# Side-chain replacements in a nanobody against a DUF922 protein

The target is a DUF922 domain-containing protein from Chitinophagaceae: MIQQKFLFIFLSLFALSSPSFAQKITVHVFMEDYTSPPSGDTIYYDFNRPLTWADFQGKVPANAPWGAMTASGFSYKSSASIDEDKIEITVGVYTFFTKNNSWKKPSAHSAYHLQHEQHHFDITRLGAAKVVDEIRKAHFTKTNYKTLLNSIFDKVYQEQIALQNQYDRETKNSMDTAKQLEWNQKITHEMQKIKTNPGQGISLKM

The starting binder is a nanobody (VHH) of 114 residues: QVQLVESGGGLVQVGGSLRLSCVVSGSITSINEMGWYRQAPGKRREMVADITYNGFEIYAGSVKGRFTISRDNAKKTSYLQMNNVKPEDTGVYYCRLEDGKTYWGQGTQVTVSS

Predicted structure:
């Protein structure tokens, strides 16, 4: 019968294999549901609040080559909380329209043309959804978390601008009614997808 | 030369509020970080909050939800709003600027009393 003195200086063991000083990085990202104030310059995107021509309050540029312009964008606010064992990053993404930078000629008063302008705002909202999707998929590290958000934002913002330009080029700024109908269907389909199935992947290629 | 001038320190009761300001003079780039560090007696200097030029706010976990950092890029100023202060918030608060190299203010005393 073998008697073993278990030197539980196995104690030594747990000291070695125990706590790793590795910070866990957690990212919380969401679309920010701001309520648009009844007055002021800013309209936040709301599926239940389509634009109206009254929202276009900007001065028409001299010799403007088209009947209206939608000035919209998306942005984000972010913060981090740092503890010895974790970094928690919070990102709120929001989509907005500015009344004083958006304009219309007096001749721009049809529902057809208003829908064309609404789709500019819809495309901006698709860009915001893509930012959220890309942030969720990104690999945040201790060395990149301050800068990676900005890199994702800039890339998606340029992709969204490219889609905006394609939309106006193909529809000839709403003057090609057949192309406008095609784009109306595509954009409406994409907006319905993000409204009903928010977990789906986002594409800015149409 | 770059200089950092802090203001707003002093005595505050537990649960109270205090606002620190730091004005940067001199030439700085548009790619910088501003922040606040603190040092209690017998402790090492620790980060309280940082903010990037684009407004990304970074907090020590011990102050998240109680303190808010902000900046005004036009005024080259950072602010630390300290709410619901606790005795452990007592210390010397140093303004920090990171702009190619690290700059420090002289520090301002914050004392939390019961």

Numbering runs sequentially along each chain and follows no antibody convention. All structures and binding effects described here come from computation, and none has been measured.

The site joins a target strand around Ser78 to Ile82 with the loop residues Tyr145 and Lys146 and the helix that follows them. The nanobody lies alongside the strand, with backbone hydrogen bonds from its Glu57 to target Ser78 and Ala80, its Tyr59 to Ala80 and Ile82, and its Gly61 to Ile82.

In the binder's second complementarity-determining region (CDR2), Phe56 rests against target Ser78, Ser79, Ala80, Tyr145, Lys146 and Leu149, while Ile58 meets target Ala80, Ile82 and Lys146. Glu33 of CDR1 forms a salt bridge with that lysine. From the binder's framework, Met47 touches target Ile82, and Lys64 engages target Ser79 and Ser81.

Every replacement is in the binder. Each mutant is built from, and compared with, the best design so far, called the baseline.

## Threonine 29 to serine, asparagine 54 to leucine, isoleucine 58 to serine

This mutant is predicted to be severely damaging, and no reliable bound arrangement emerges. In the baseline, Thr29 has no lasting contact and Asn54 only grazes target Asn150. The likeliest cost is therefore at position 58, where a small, polar serine would leave target Ala80 and Ile82 poorly covered.

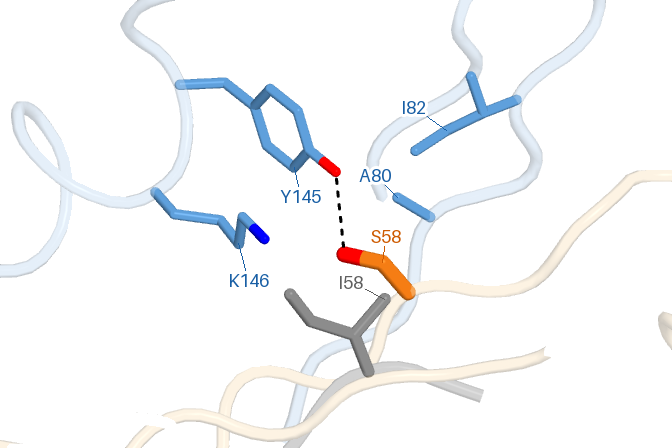
Isoleucine 58 to serine beside target Ala80, Ile82 and Lys146, with the old side chain gray, the new one orange and target residues blue. Throughout, dashed lines are the polar contacts of just the one model drawn; the text counts only contacts that most of the models share.

## Asparagine 54 to leucine, phenylalanine 56 to glutamine, isoleucine 58 to serine

The modelled interaction gets much weaker, leaving the nanobody without a well-defined position. Phe56 and Ile58 both span the target's strand and its Lys146 loop. Making them polar probably removes much of the benefit of burying this surface, although their separate shares are unknown.

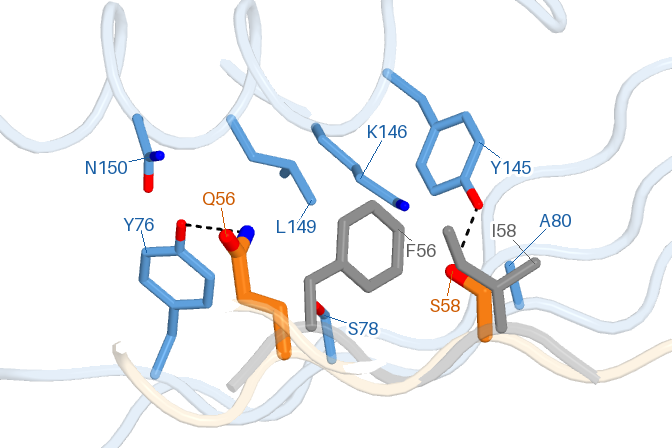
Phenylalanine 56 to glutamine and isoleucine 58 to serine, near target Ala80, Tyr145 and Leu149.

## Threonine 52 to glutamine, asparagine 54 to arginine

Together these replacements are predicted to boost binding. Gln52 reaches target Lys146, whereas threonine has no regular partner. Arg54 lies against target Asn150, which asparagine only brushes, and forms a salt bridge with target Asp154. Binder Phe56 also picks up target Ile89.

Arginine's length and positive charge seem well suited to reaching an acid on the helix, but either replacement could contribute to the gain. Both pass into the new baseline.

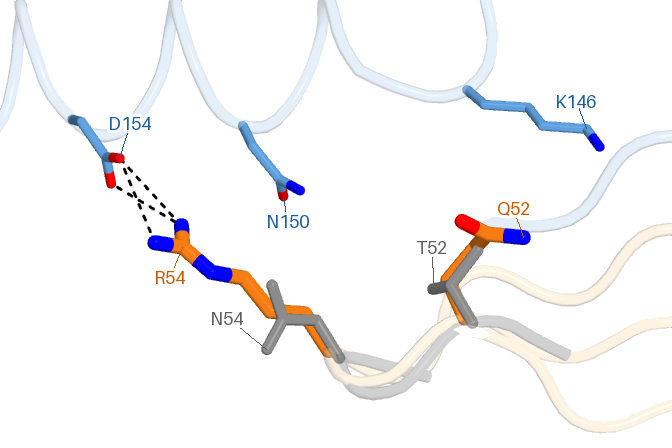
Asparagine 54 to arginine and threonine 52 to glutamine, with target Lys146, Asn150 and Asp154.

## Glutamine 52 to phenylalanine, glycine 55 to tyrosine, isoleucine 58 to phenylalanine

The combination is predicted to destabilize the complex greatly, and its bound geometry is uncertain. Baseline Gln52 and Ile58 already touch target Lys146, and Gly55 skims target Ser78. Adding aromatic rings at all these positions may crowd CDR2 away from the strand.

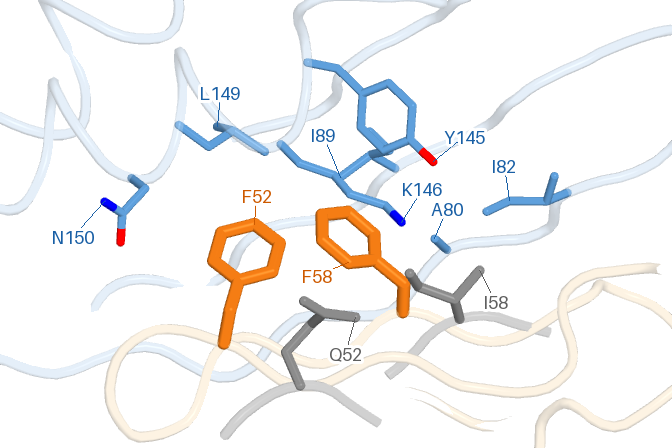
Isoleucine 58 to phenylalanine and glutamine 52 to phenylalanine, near target Ile82, Tyr145 and Lys146.

## Glutamate 33 to leucine, arginine 54 to lysine, isoleucine 58 to valine

These changes are expected to hurt badly, and they yield no trustworthy complex. Leucine cannot reproduce the salt bridge from Glu33 to target Lys146. The other replacements look conservative, yet lysine lacks arginine's broad hydrogen-bonding group and valine is a carbon smaller than isoleucine, so several losses may accumulate.

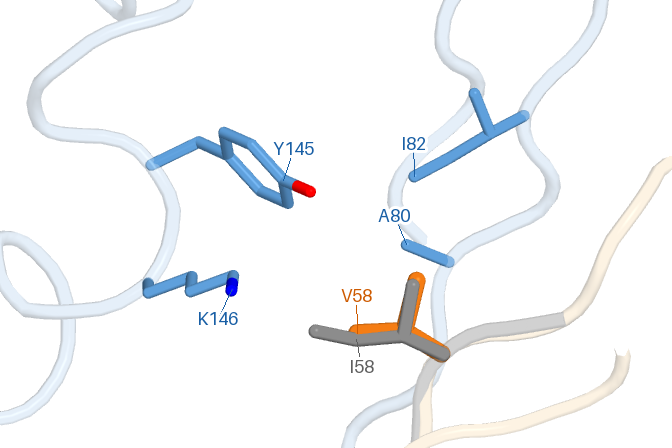
Isoleucine 58 to valine, superimposed on the baseline complex beside target Ala80, Ile82 and Tyr145.

## Phenylalanine 56 to isoleucine, tyrosine 59 to lysine

The pair is predicted to diminish binding sharply, with no dependable placement of the binder. Isoleucine is hydrophobic, but it branches close to the backbone and may fit poorly between target Ser78 and Tyr145. Lysine could in principle keep the backbone bonds of Tyr59, so the baseline contacts say little about its role.

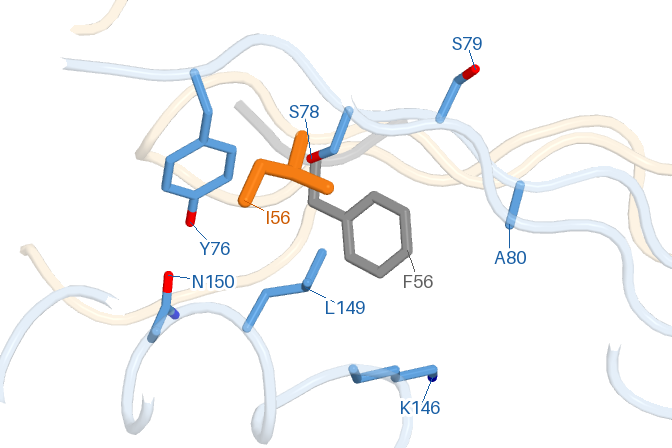
Phenylalanine 56 to isoleucine, overlaid on the baseline complex near target Ser78, Ala80 and Leu149.

## Phenylalanine 56 to methionine, isoleucine 58 to asparagine

Here the modelled interaction becomes far weaker, and the binding mode is unresolved. Methionine preserves the nonpolar character of position 56. Asparagine brings an amide to the patch formed by target Ala80 and Ile82, where it would probably shed water without finding good partners. That makes it the more plausible cause.

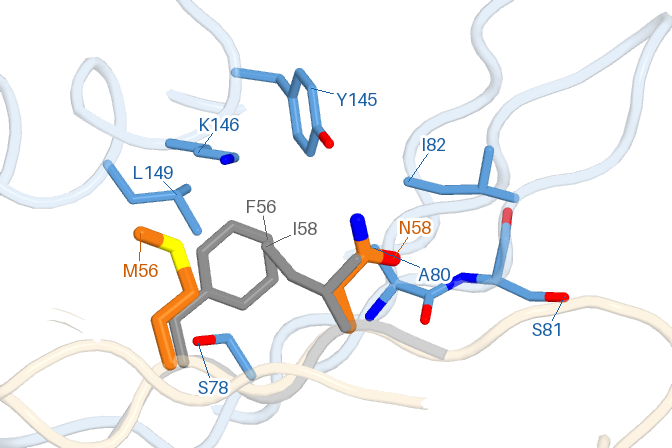
Phenylalanine 56 to methionine and isoleucine 58 to asparagine, overlaid on the baseline complex near target Ala80, Ile82 and Tyr145.

## Glutamate 33 to threonine, tyrosine 59 to valine

This mutant is predicted to be damaging, and the nanobody adopts a different orientation. The salt bridge from position 33 to target Lys146 disappears, and Thr33 instead touches target Ile161 and hydrogen bonds to Asn165. Val59 has no persistent contact, whereas Tyr59 pairs with the strand. The new contacts apparently fail to repay those lost.

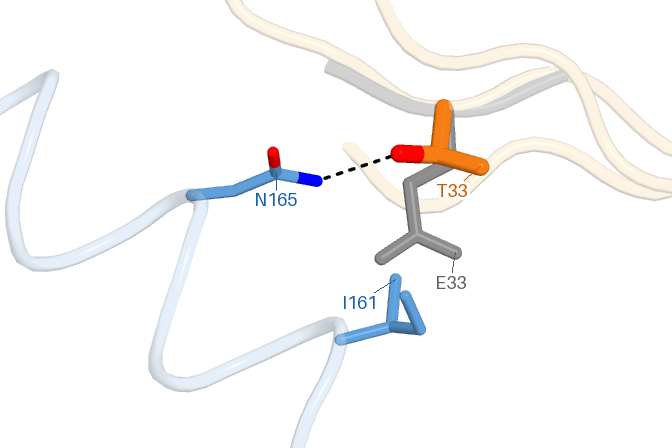
Glutamate 33 to threonine beside target Ile161 and Asn165, with the baseline binder superimposed on the new arrangement.

## Glycine 55 to alanine, phenylalanine 56 to tyrosine, tyrosine 59 to glycine

Strong destabilization is predicted, with no convincing bound structure. Alanine adds bulk near target Ser78, and tyrosine adds a hydroxyl to a ring that contacts target Ile89 and Leu149. Glycine at 59 may also loosen the segment that pairs with the strand. Any of these could contribute.

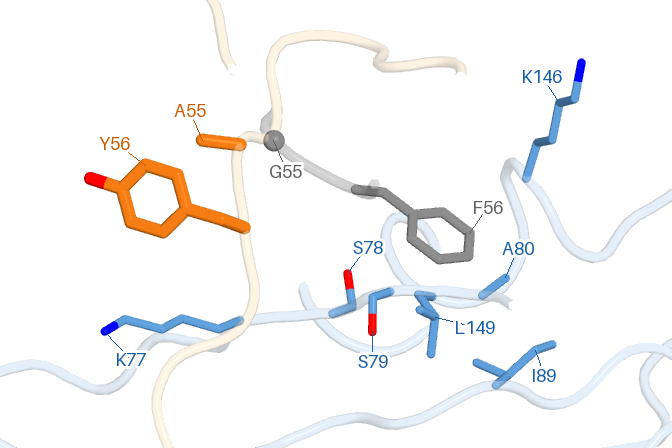
Phenylalanine 56 to tyrosine and glycine 55 to alanine, overlaid on the baseline complex near target Ser78, Ile89 and Leu149.

## Arginine 54 to glycine, glycine 55 to threonine, glutamate 57 to aspartate

This set is expected to hurt considerably, and the binder cannot be placed with confidence. Removing the arginine side chain forfeits its salt bridge with target Asp154. Aspartate keeps the charge at 57 but generally favors strands less than glutamate, which might disturb backbone pairing with target Ser78 and Ala80.

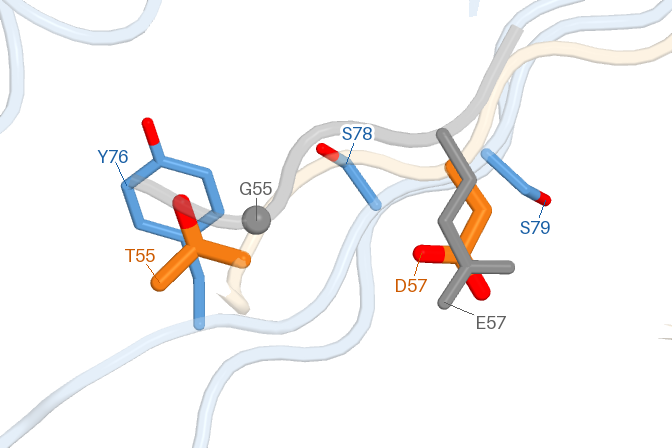
Glutamate 57 to aspartate and glycine 55 to threonine, with target Tyr76, Ser78 and Ser79.

## Glycine 55 to proline, isoleucine 58 to valine, tyrosine 59 to proline

Binding is predicted to diminish steeply, and no clear complex results. Proline lacks the amide hydrogen that a backbone donates in strand pairing, so it cannot fully reproduce the bonds from Tyr59 to target Ala80 and Ile82. A rigid Pro55 and a smaller Val58 may compound the problem.

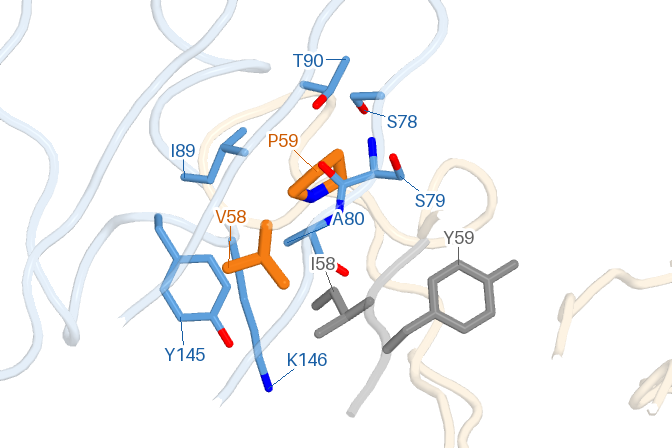
Isoleucine 58 to valine and tyrosine 59 to proline, overlaid on the baseline complex near target Ser79, Ala80 and Tyr145.

## Glutamine 52 to threonine, tyrosine 53 to asparagine, phenylalanine 56 to methionine

This combination is predicted to be advantageous, and all of it enters the new baseline. The restored Thr52 gives up contact with target Lys146, and position 53 has no stable partner before or after. Met56 retains target Ser78, Ser79 and Tyr145 but loses the ring's other contacts. Binder Glu33 now nestles against Lys146 as well as pairing with its charge.

These contacts do not readily explain the gain, though flexible methionine may let its neighbors settle better. Its presence here supports the suspicion that Asn58 drives the loss in the earlier Met56 mutant.

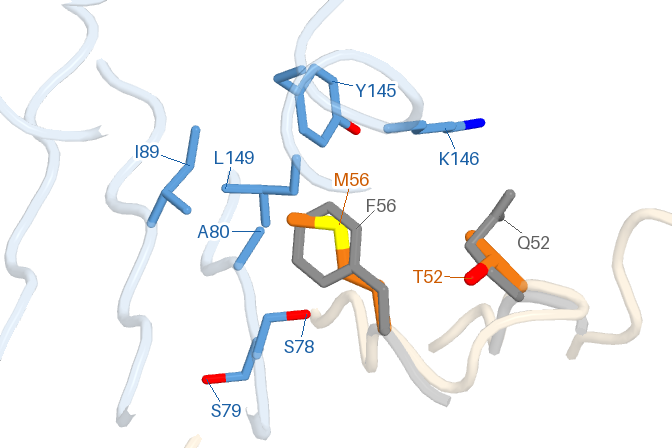
Phenylalanine 56 to methionine and glutamine 52 to threonine, with target Ser78, Ser79, Tyr145 and Lys146.

## Asparagine 32 to serine, arginine 54 to leucine, methionine 56 to glutamine

Against the new baseline, the modelled interaction gets far weaker and loses its defined geometry. Asn32 has no sustained contact to give up. More likely costs are Leu54, which cannot pair with the charge of target Asp154, and Gln56, which brings a polar group toward target Tyr145.

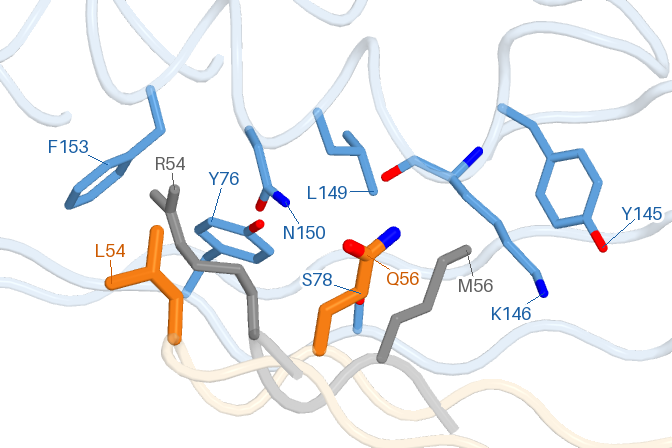
Methionine 56 to glutamine and arginine 54 to leucine, near target Tyr145, Asn150 and Phe153.

## Arginine 54 to tyrosine, tyrosine 59 to proline

These replacements are predicted to be highly damaging, and no credible arrangement is found. Tyrosine offers target Asp154 no positive charge, while proline removes a backbone donor beside the strand. The mutant thus probably loosens its hold on helix and strand at once.

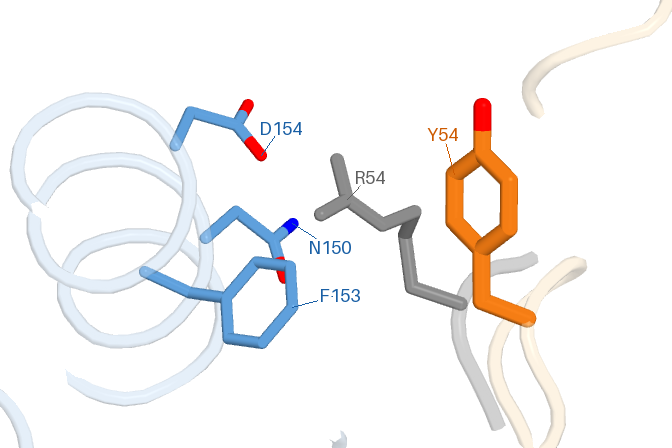
Arginine 54 to tyrosine, superimposed on the baseline complex beside target Asn150, Phe153 and Asp154.

## Methionine 56 to glutamine, lysine 101 to serine

The mutant is predicted to destabilize the complex severely, leaving its structure in doubt. Lys101 in CDR3 makes no consistent target contact, so suspicion falls on position 56, although an indirect effect remains possible. Glutamine and methionine are similar in length, which suggests that polarity is the difficulty.

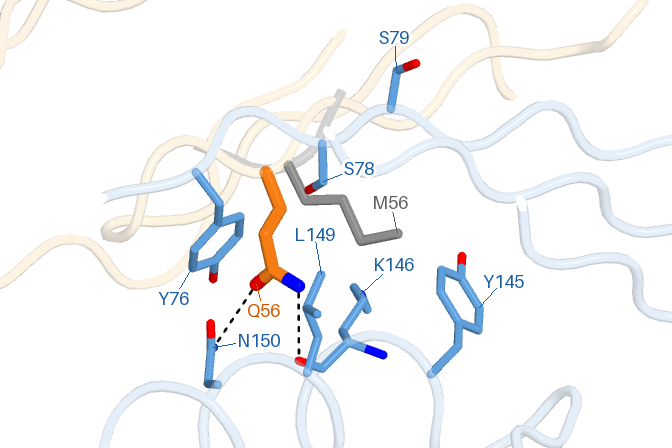
Methionine 56 to glutamine among target Ser78, Ser79, Tyr145 and Leu149.

## Glutamate 33 to alanine, glycine 55 to phenylalanine, isoleucine 58 to threonine

Predicted binding is greatly diminished. Ala33 loses the salt bridge to target Lys146, and Phe55, despite its size, only grazes target Ser78. Thr58 keeps target Ile82 and hydrogen bonds to Tyr145, but releases Ala80 and Lys146.

The effects spread. Binder Asp50 takes over the salt bridge and Thr52 touches the same lysine, while Met47 loses target Ile82 and Met56 moves from target Ser78 and Tyr145 to Leu149. The new contacts seem a poor exchange for the baseline's packing.

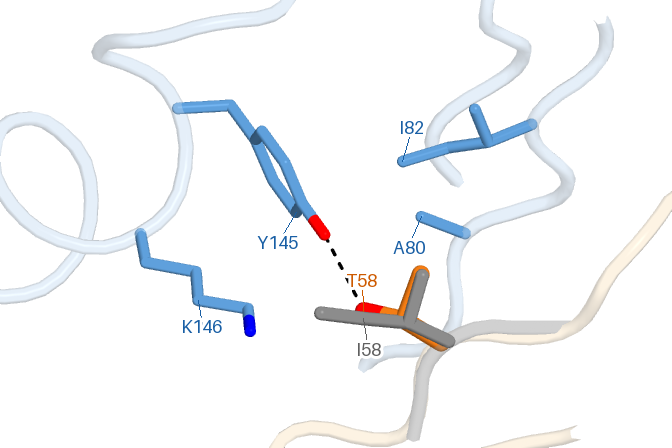
Isoleucine 58 to threonine with target Ala80, Ile82, Tyr145 and Lys146.

## Glycine 55 to isoleucine, tyrosine 59 to phenylalanine

This pair is expected to hurt a great deal. The contacts do not show why: Phe59 keeps the backbone bonds to target Ala80 and Ile82, and Ile55 skims target Ser78 as glycine does. A branched residue may strain the CDR2 turn, or the tyrosine hydroxyl may matter indirectly.

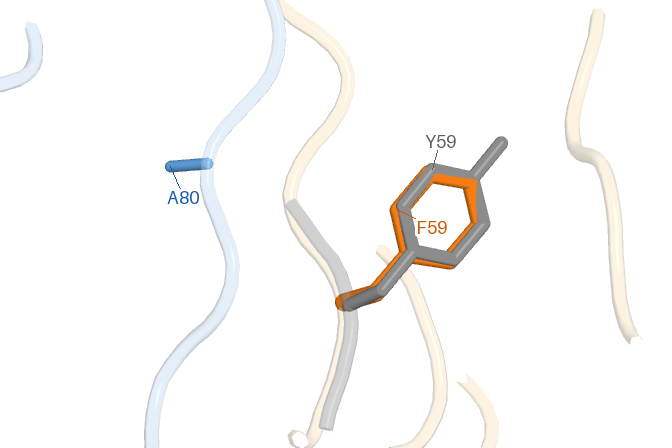
Tyrosine 59 to phenylalanine beside target Ala80.

## Arginine 54 to isoleucine, glutamate 57 to histidine

The modelled interaction gets much weaker. His57 preserves the backbone bonds to target Ser78 and Ala80 and adds contact with Ser79. Ile54 still touches target Asn150, but the salt bridge to Asp154 is gone. Binder Thr52 gains packing against target Lys146 as Glu33 loses it. The missing charge pair is a reasonable explanation, though histidine may share responsibility.

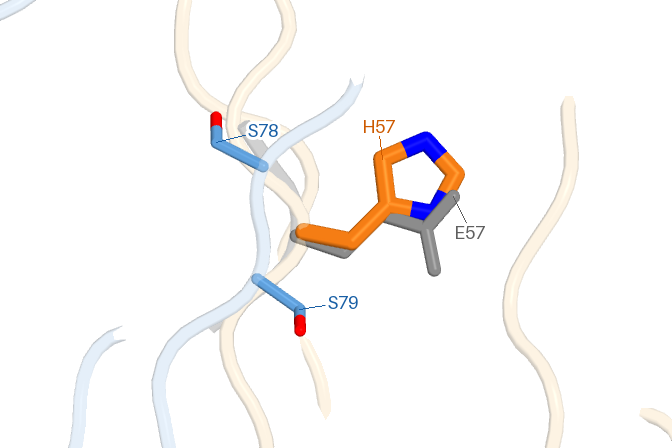
Glutamate 57 to histidine beside target Ser78 and Ser79.

## The resulting design and what the target favors

The best design carries tyrosine 53 to asparagine, asparagine 54 to arginine and phenylalanine 56 to methionine: QVQLVESGGGLVQVGGSLRLSCVVSGSITSINEMGWYRQAPGKRREMVADITNRGMEIYAGSVKGRFTISRDNAKKTSYLQMNNVKPEDTGVYYCRLEDGKTYWGQGTQVTVSS

It is predicted to bind far better than the starting nanobody, with moderate confidence in the modelled interface.

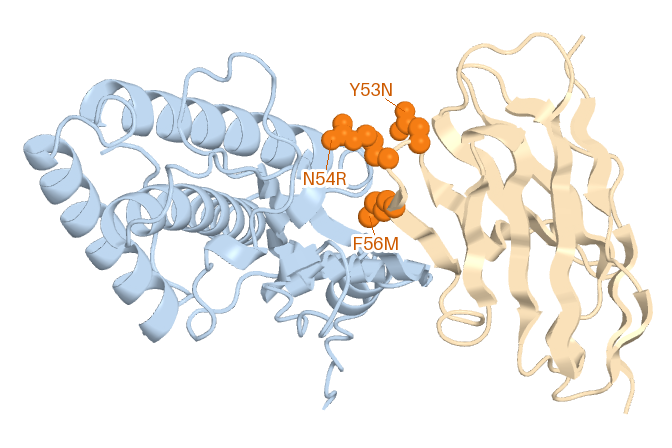
The whole final complex, with the target pale blue, the binder pale orange and side chains that differ from the start as orange spheres.

The predictions favor a binder that pairs its backbone with the target strand through positions 57, 59 and 61, supported by Met47 and Lys64. Beside that pairing they favor nonpolar side chains: isoleucine at 58 over target Ala80 and Ile82, and methionine or phenylalanine at 56 against target Tyr145. Complementary charges flank this center, with Glu33 facing target Lys146 and Arg54 reaching target Asp154.

They also favor keeping Gly55, Glu57 and Tyr59, since every mutant that alters one fares worse, even when the backbone bonds survive. The features to avoid appear to be polar residues at 56 or 58, a change of size at 58, proline in the pairing segment and loss of the charge at 33 or 54. Because every mutant combines replacements, these preferences remain inferences about individual positions.